Mutating an antibody against a C-type lysozyme inhibitor domain

The target was a C-type lysozyme inhibitor domain-containing protein from unclassified Halobacteriovorax: MKLVKLFIISLITSFAFANSTNISCQGEGYSFSVHENKAVIKTLESTYDVSVKQSGANYTGVLKAEGYLGFRFILKGKEGELKLVGPKSVTKKMKCSIIK

The starting antibody Fv (chains numbered sequentially and prefixed H: and L:, with target residues unprefixed): VH: QVQLVQSGAEVKKPGSSVKVSCKASGGISPLAITSWVRQAPGQGLEYLGWIGTVNGVTKYNEKFKGRVTITADKSTSTAYMELSSLRSEDTAVYYCAREEFDVFSDDDGIDYWGQGTMVTVSS VL: DVVMTQSPLSLPVTLGQPASISCRSSQSLLDDQGNNYLYWFQQRPGQSPRRLIYKASNRDSGVPDRFSGSGSGTDFTLKISRVEAEDVGVYYCMQGFQSPDTFGQGTKLEIK

Modelled complex:
């Protein structure tokens, strides 16, 4: 196996490791849970299965919902904040647990 | 910087349809809406509706009762507004406007407007 | 539909003097999170509209600080602390609380 292919495999392994964290959060009638690159957002009225991108403590993605375009979740220890982004944004504070 | 360029002026007969385009260029956010607003000669502004340019979600002014259709083509960064069953009172300048949102900011984003498209409906 | 009423509809102002435009909505624009979905637009002669203020009191980027918005619920005000020649045009308030978004009638600001 050539040296270039080994470097590529090593980079892929690093990305996979960064995506292994599971998060489950609830607060103010909403919930947010993450497994790898997928998230489930529950609002008072609906449940959305979405793709999520993680950058540090930030979890973001596109949301196809009436009145919303996307979302941001920020994890701070055992707490977090979910924002549904659109012309009329909604922000919810949450309590979180991290599952390994 | 985002720039919005609209299609050219149109003259239409009553009962026909018109489709106005709005092409966005420059740095484009995936979290954006494109709105359509019209202004009859010497009159104020009237809202037609909007589309989330990536997620495709639409919202319409019910005054038009299905005469308006707003679409977007992500691959060309172009939004479209089609108005059917044209009447003389539909004579107006039609504007597209784009609002870009940032998930990391508390701001509503940046507001951009096209140059306007004159649509004249006459027999 | 939410009715937006502006006052005055015509506003002659001397250069360097303040100007004030009132906007009243037929229902509250305040949500349960403390946001007022009220917006101010400027349309200079022969130009497309430009947003000045979002959510009642926040200036858009590049808008001079002589423009300020205030108010809550149903009563809103746009103020220009010192009118300049470039401020000539029509000013619109708009609500984004209930679909469809609706505009006020416009206030034409003129010098002298």
């Amino acid at each position: 196996m050539k040296l270039v292919k080994l470097f590529i495999i090593s980079l892929i392994t690093s990305f996979a490791f960064a995506n292994s964290t599971n998060i489950s959060c609830q607060g103010e009638g909403y919930s947010f849970s993450v497994h790898e690159n997928k998230a489930v957002i529950k609002t008072l009225e609906s449940t959305y299965d979405v793709s999520v991108k993680q950058s540090g403590a930030n979890y973001t993605g596109v949301l196809k919902a009436e009145g919303y375009l996307g979302f941001r979740f920020i994890l701070k220890g055992k707490e977090g904040e979910l924002k549904l982004v659109g012309p009329k944004s909604v922000t919810k504070k949450m309590k979180c647990s991290i599952i390994k | 910087q985002v720039q919005l360029v609209q299609s050219g002026a149109e003259v239409k007969k009553p009962g026909s349809s018109v489709k106005v385009s709005c092409k966005a260029s420059g740095g484009i956010s995936p979290l954006a809406i494109t709105s359509w607003v019209r202004q009859a000669p010497g009159q104020g502004l009237e809202y037609l509706g909007w589309i989330g340019t990536v997620n495709g979600v639409t919202k319409y002014n019910e005054k038009f009762k299905g005469r308006v259709t707003i679409t977007a083509d992500k691959s060309t960064s172009t939004a479209y507004m089609e108005l059917s069953s044209l009447r003389s009172e539909d004579t107006a300048v039609y504007y597209c406007a784009r609002e870009e949102f940032d998930v990391f900011s508390d701001d509503d984003g940046i507001d951009y407007w096209g140059q306007g498209t004159m649509v004249t409906v006459s027999s | 539909d939410v009715v937006m009423t502006q006052s005055p509809l015509s506003l002659p102002v001397t250069l360097g003097q303040p100007a004030s435009i009132s906007c009243r909505s037929s229902q509250s624009l305040l949500d349960d999170q403390g946001n007022n979905y009220l917006y101010w637009f400027q349309q200079r002669p022969g130009q497309s509209p430009r947003r000045l203020i979002y959510k009642a009191s926040n200036r858009d980027s590049g808008v001079p600080d002589r423009f300020s918005g205030s108010g809550s619920g149903t009563d809103f005000t746009l103020k220009i602390s010192r009118v300049e020649a470039e401020d000539v045009g029509v000013y619109y308030c708009m609500q984004g609380f209930q679909s469809p978004d609706t505009f006020g009638q416009g206030t034409k600001l003129e010098i002298k």

All structures and binding outcomes here were computed, and none was measured.

1. H:L31V/L:G96S changed a leucine resting against L69 and G70 and a glycine that grazed K88. With this pair, predicted affinity fell, and the starting design remained the parent. The valine touched L69 and V85, while the serine found no steady partner. Shorter reach at H:31 may have been the cost.

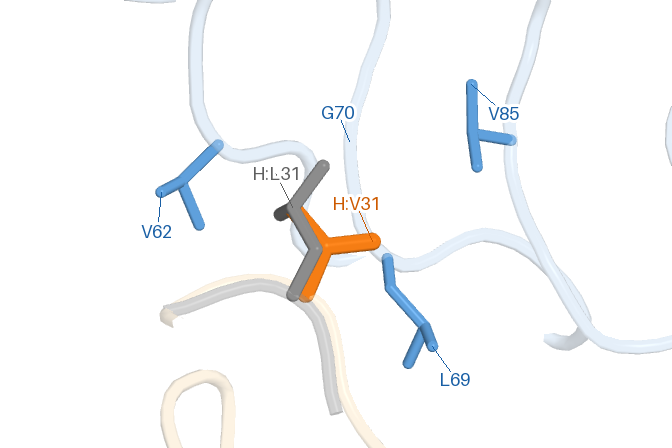
H:L31V near V62, L69, G70 and V85, with the old side chain gray, the new one orange and target residues blue. These views use one predicted model apiece and draw its polar contacts as dashes; the text goes by what most predictions agree on, which may be fewer bonds.

2. L:F97L replaced a CDR-L3 phenylalanine whose backbone hydrogen-bonded to K88. The predicted effect on affinity was beneficial, and this became the parent. The leucine only brushed K88, and hydrogen bonds from H:N55 to Y68 and L:Q33 to S89 disappeared, so the contacts did not explain the gain.

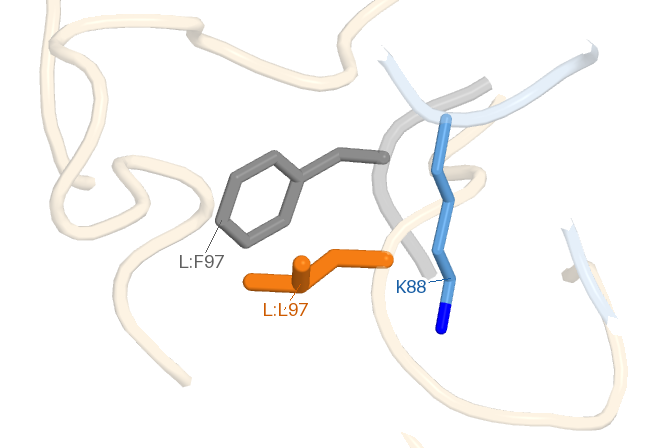
L:F97L beside target K88.

3. H:G52F/L:Y39N altered residues in light contact with L69 and P87, respectively. With both made, the antibody was predicted to bind far worse, and the parent stayed. The complex could not be modelled reliably. Possibly a phenyl ring did not fit where glycine had been, though the lost tyrosine could also have mattered.

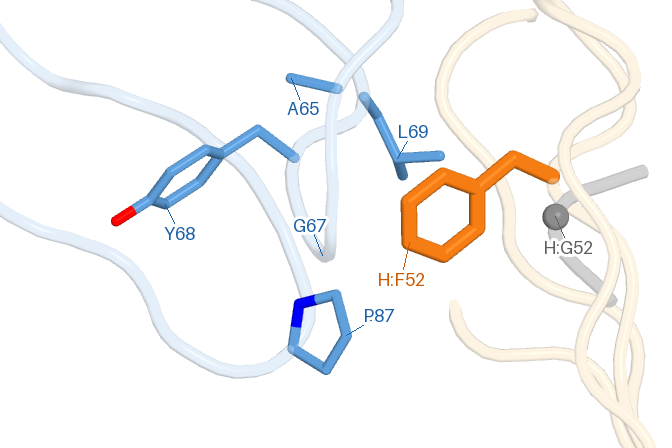
H:G52F with target A65, G67, Y68, L69 and P87.

4. H:I33Y/H:N55E changed an isoleucine lying against L69 and P87 and an asparagine that touched K64 and hydrogen-bonded to the L63 backbone. The pair was a large setback for predicted binding and was dropped. No trustworthy binding geometry emerged. Tyrosine may have been too bulky, and glutamate cannot donate a hydrogen bond as asparagine can.

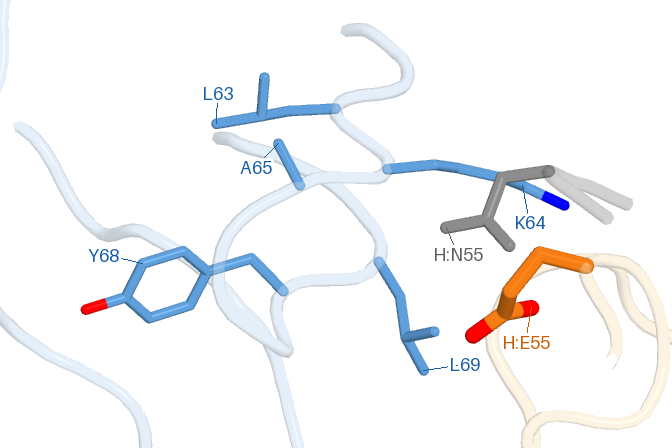
H:N55E with target L63, K64, A65, Y68 and L69.

5. H:V54I enlarged a CDR-H2 valine with no consistent target contact. Once it was introduced, the modelled interaction persisted about unaltered, and the parent was retained. Isoleucine reached V62 while H:F101 lost V85, perhaps an even trade of hydrophobic contacts.

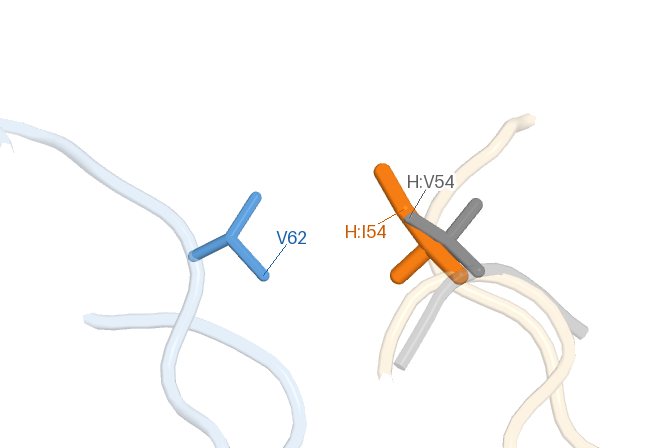
H:V54I beside target V62.

6. H:N55D/H:V57T changed the asparagine bonded to L63 and a valine lying along K64, A65 and E66. What the pair did, basically, was sharply reduce predicted binding, so it was discarded. The antibody had no dependable placement. Like glutamate, aspartate lacks asparagine's donor group, a plausible shared cause, although neither was tested alone.

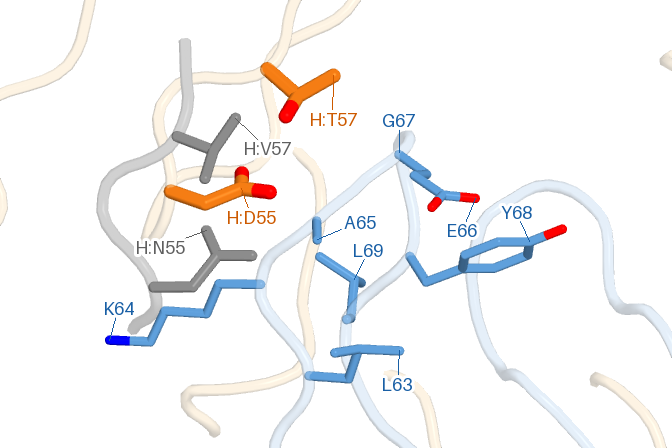
H:N55D/H:V57T along target residues L63 to L69.

7. H:A32P/H:K59M replaced an alanine grazing L69 and a lysine salt-bridged to E66. When the antibody carried both, its computed affinity fell steeply, and the parent stood. Methionine still touched E66 but could not pair with its charge, and proline made no steady contact. H:I33 lost P87 and H:F101 lost V85, so a distorted CDR-H1 may have compounded the missing salt bridge.

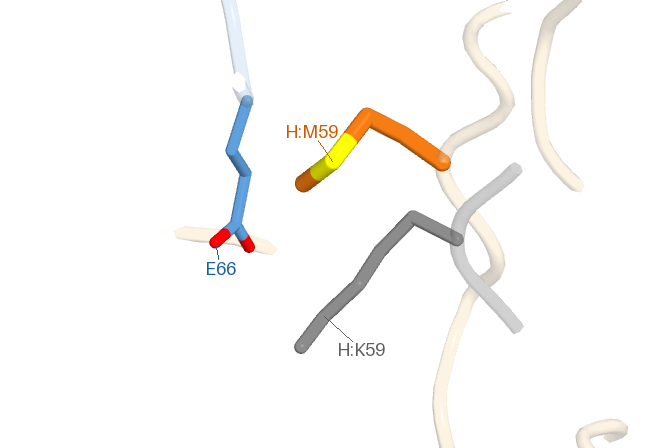
H:K59M beside target E66.

8. H:V103I enlarged a CDR-H3 valine that touched T60 and V85 and made a backbone hydrogen bond to R72. Essentially no effect on affinity was predicted, and the valine stayed. Isoleucine traded V85 for F71 but kept T60 and the backbone bond, suggesting room for different side chains.

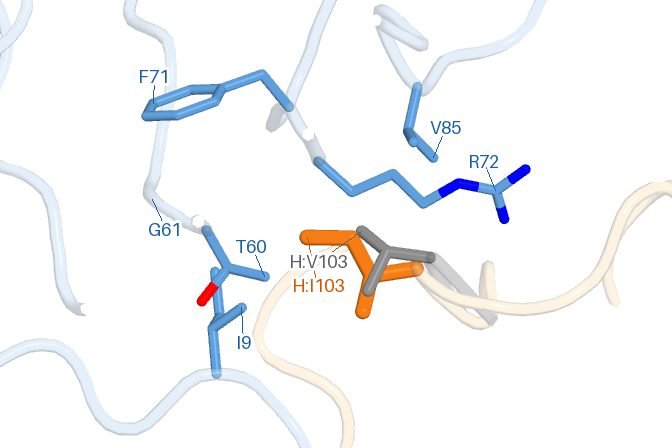
H:V103I near T60, F71, R72 and V85, with the parent laid onto the new pose.

9. H:D108L/L:Y37V changed an aspartate without a steady partner and a tyrosine that leaned on K88 and hydrogen-bonded to the S89 backbone. With these mutations, the antibody was expected to bind far worse, and neither was kept. Leucine merely skimmed P87, valine lost the tyrosine's contacts, and L:Q33 lost its bond to T91. A loosened light-chain grip was a likely contributor.

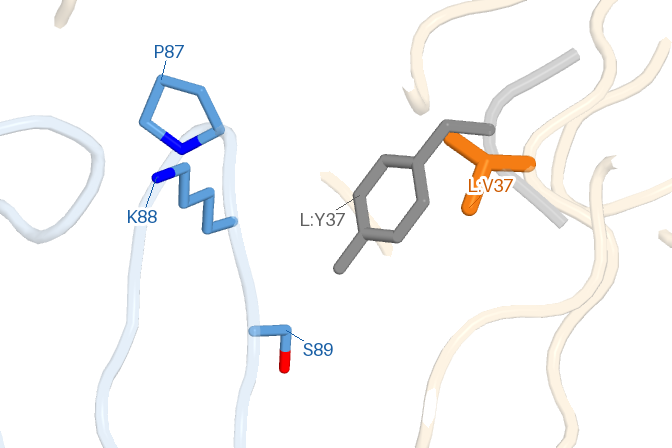
L:Y37V with target P87, K88 and S89.

10. H:L31K put a charge in place of the leucine against L69 and G70. Introduced alone, it was a major setback for predicted binding and was rejected. No reliable arrangement of the complex was found, probably because this hydrophobic patch could not compensate a lysine for shedding water.

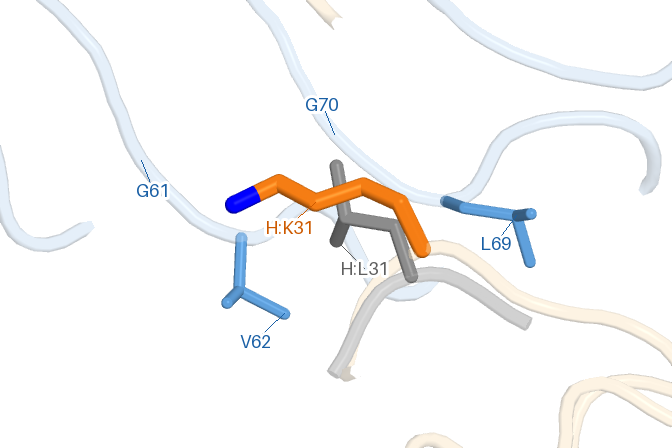
H:L31K with target G61, V62, L69 and G70.

11. H:V103E placed an acid where valine touched T60 and V85 and bonded to R72. Once it was in, the predicted interaction remained much the same, as did the parent. Glutamate lay against R72 and kept the backbone bond, while H:D106 lost its salt bridge to R72 and H:F104 gained I74. The backbone seemed to matter more here than the side chain.

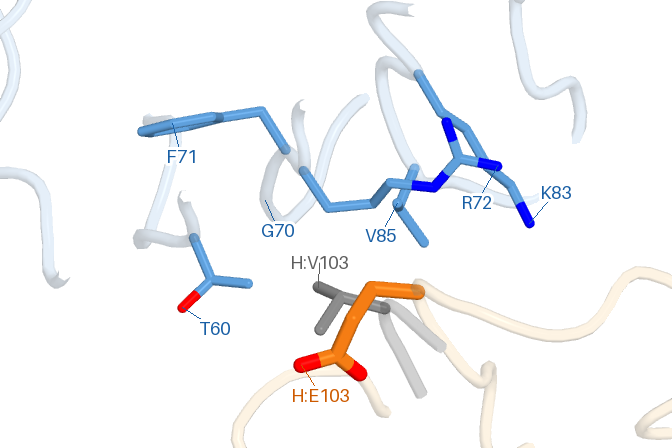
H:V103E with target T60, R72, K83 and V85.

12. L:Q33E/L:L97F changed a glutamine that touched V90 and bonded to the T91 backbone, and reverted the leucine grazing K88. What this did was leave predicted binding about as it was, so it was not adopted. Glutamate kept the glutamine's contacts, and phenylalanine restored the backbone bond to K88. Since leucine had been preferred earlier, the glutamate may have offset the reversion.

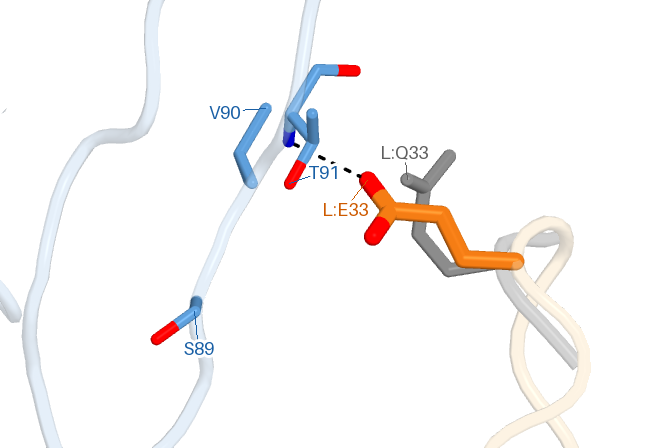
L:Q33E near S89, V90 and T91, with the parent laid onto the new pose.

13. H:L31V/H:S105Y shortened the leucine on L69 and G70 and enlarged a serine whose backbone bonded to K83. With both aboard, predicted affinity fell, and the parent was kept. Valine again touched L69 and V85, while tyrosine lost the bond and only brushed R72 and K83. Either could have been responsible, as H:L31V was never tested alone.

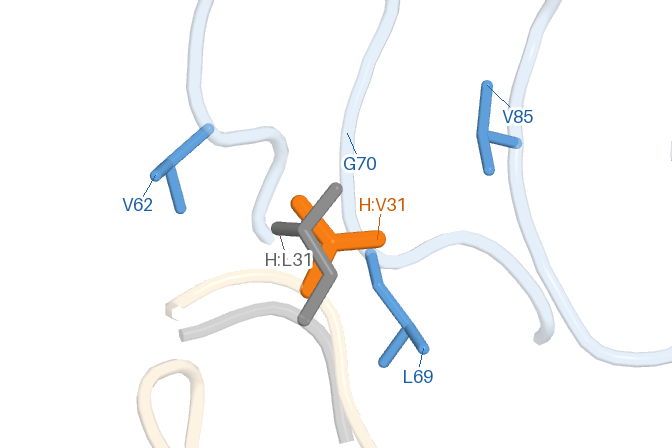
H:L31V with target V62, L69, G70 and V85.

14. H:D102W/H:V103M replaced an aspartate that grazed V85 and the valine contacting T60, V85 and R72. The computed effect on affinity was beneficial, making this the new parent. Tryptophan made a backbone bond to K83, methionine lay on T60 and R72 with its backbone bond intact, and H:F104 gained I74. A better-seated CDR-H3 may have outweighed the loss of H:D106's salt bridges to R72 and K83, though neither mutation could be credited separately.

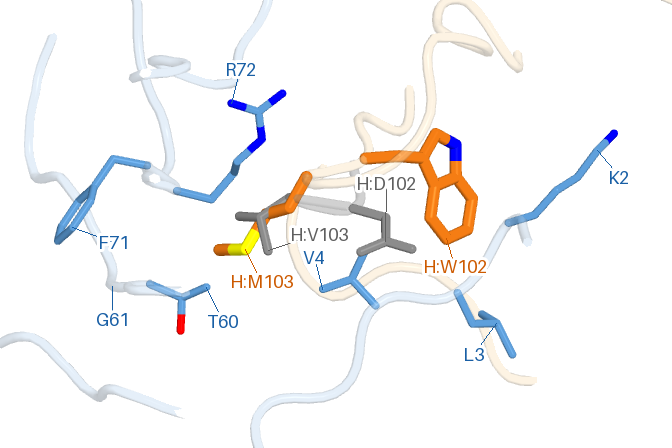
H:D102W/H:V103M with target residues including T60, G61, F71 and R72.

15. H:F104Q/L:K55Y changed a phenylalanine nestled among N58, T60, R72 and I74 and a lysine just reaching P87. With both made, the antibody was predicted to bind far worse, and the pair was dropped. Glutamine only skimmed R72, as tyrosine did P87 and S89. H:W102 and H:S105 lost their bonds to K83, suggesting that the ring had braced the loop.

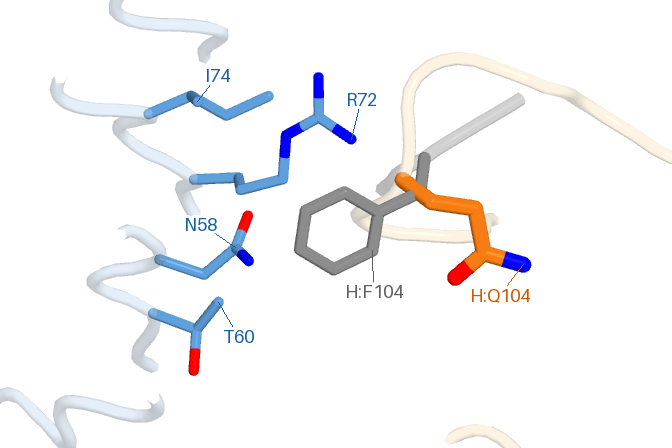
H:F104Q with target N58, T60, R72 and I74.

16. H:K59Y/H:F104S replaced the lysine paired with E66 and that same nestled phenylalanine. Introduced together, they were a setback for modelled binding, and the parent held. Tyrosine had only a glancing contact with E66, as did serine with R72, and the same bonds to K83 vanished. Losing either the salt bridge or the ring could have explained it.

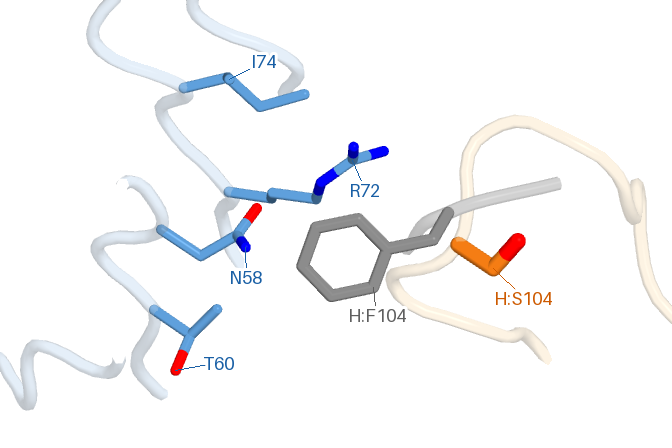
H:F104S with target N58, T60, R72 and I74.

17. H:V54I/L:Q33E revisited a valine that by now touched V62 and a glutamine resting on V90. Once both were introduced, the predicted interaction strengthened, and they were kept. Isoleucine stayed on V62, while glutamate held V90 and added a hydrogen bond to Y30 and a salt bridge to K92. These may have outweighed L:D32 coming close to the like-charged E45. H:V54I alone had been neutral, which pointed toward the glutamate, although that was in an earlier parent.

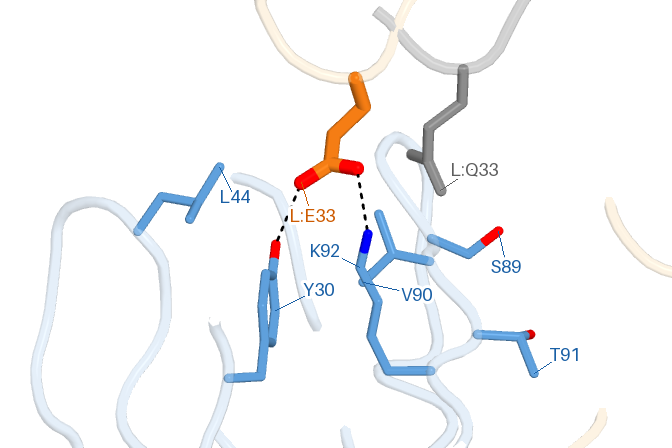
L:Q33E with target residues including Y30, V90, T91 and K92.

The best design combined H:V54I/H:D102W/H:V103M with L:Q33E/L:F97L and was predicted, with a confidently modelled interface, to bind far better than the start: VH: QVQLVQSGAEVKKPGSSVKVSCKASGGISPLAITSWVRQAPGQGLEYLGWIGTINGVTKYNEKFKGRVTITADKSTSTAYMELSSLRSEDTAVYYCAREEFWMFSDDDGIDYWGQGTMVTVSS VL: DVVMTQSPLSLPVTLGQPASISCRSSQSLLDDEGNNYLYWFQQRPGQSPRRLIYKASNRDSGVPDRFSGSGSGTDFTLKISRVEAEDVGVYYCMQGLQSPDTFGQGTKLEIK

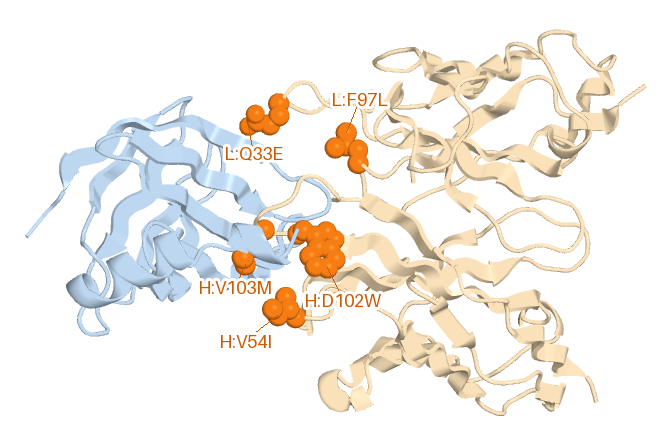
The final complex, with the target pale blue, the antibody pale orange and side chains that differ from the start as orange spheres.

Against this target, the predictions favored hydrophobic side chains at H:31, H:33 and H:101, covering L69, V85 and P87. In CDR-H2, they favored asparagine at H:55 for the L63 backbone and lysine at H:59 for E66. CDR-H3 did best with an aromatic H:104 among N58, T60, R72 and I74 and with backbone bonds to R72 and K83. H:103 tolerated varied side chains, with methionine preferred when paired with tryptophan at H:102. On the light chain, the favored residues were tyrosine at L:37 against K88, glutamate at L:33 toward Y30 and K92, and leucine at L:97.

The clearest thing to avoid was lysine at H:31. On evidence from paired mutations only, the predictions also disfavored acids at H:55, bulky rings at H:33 and H:52, and giving up H:K59, H:F104 or L:Y37.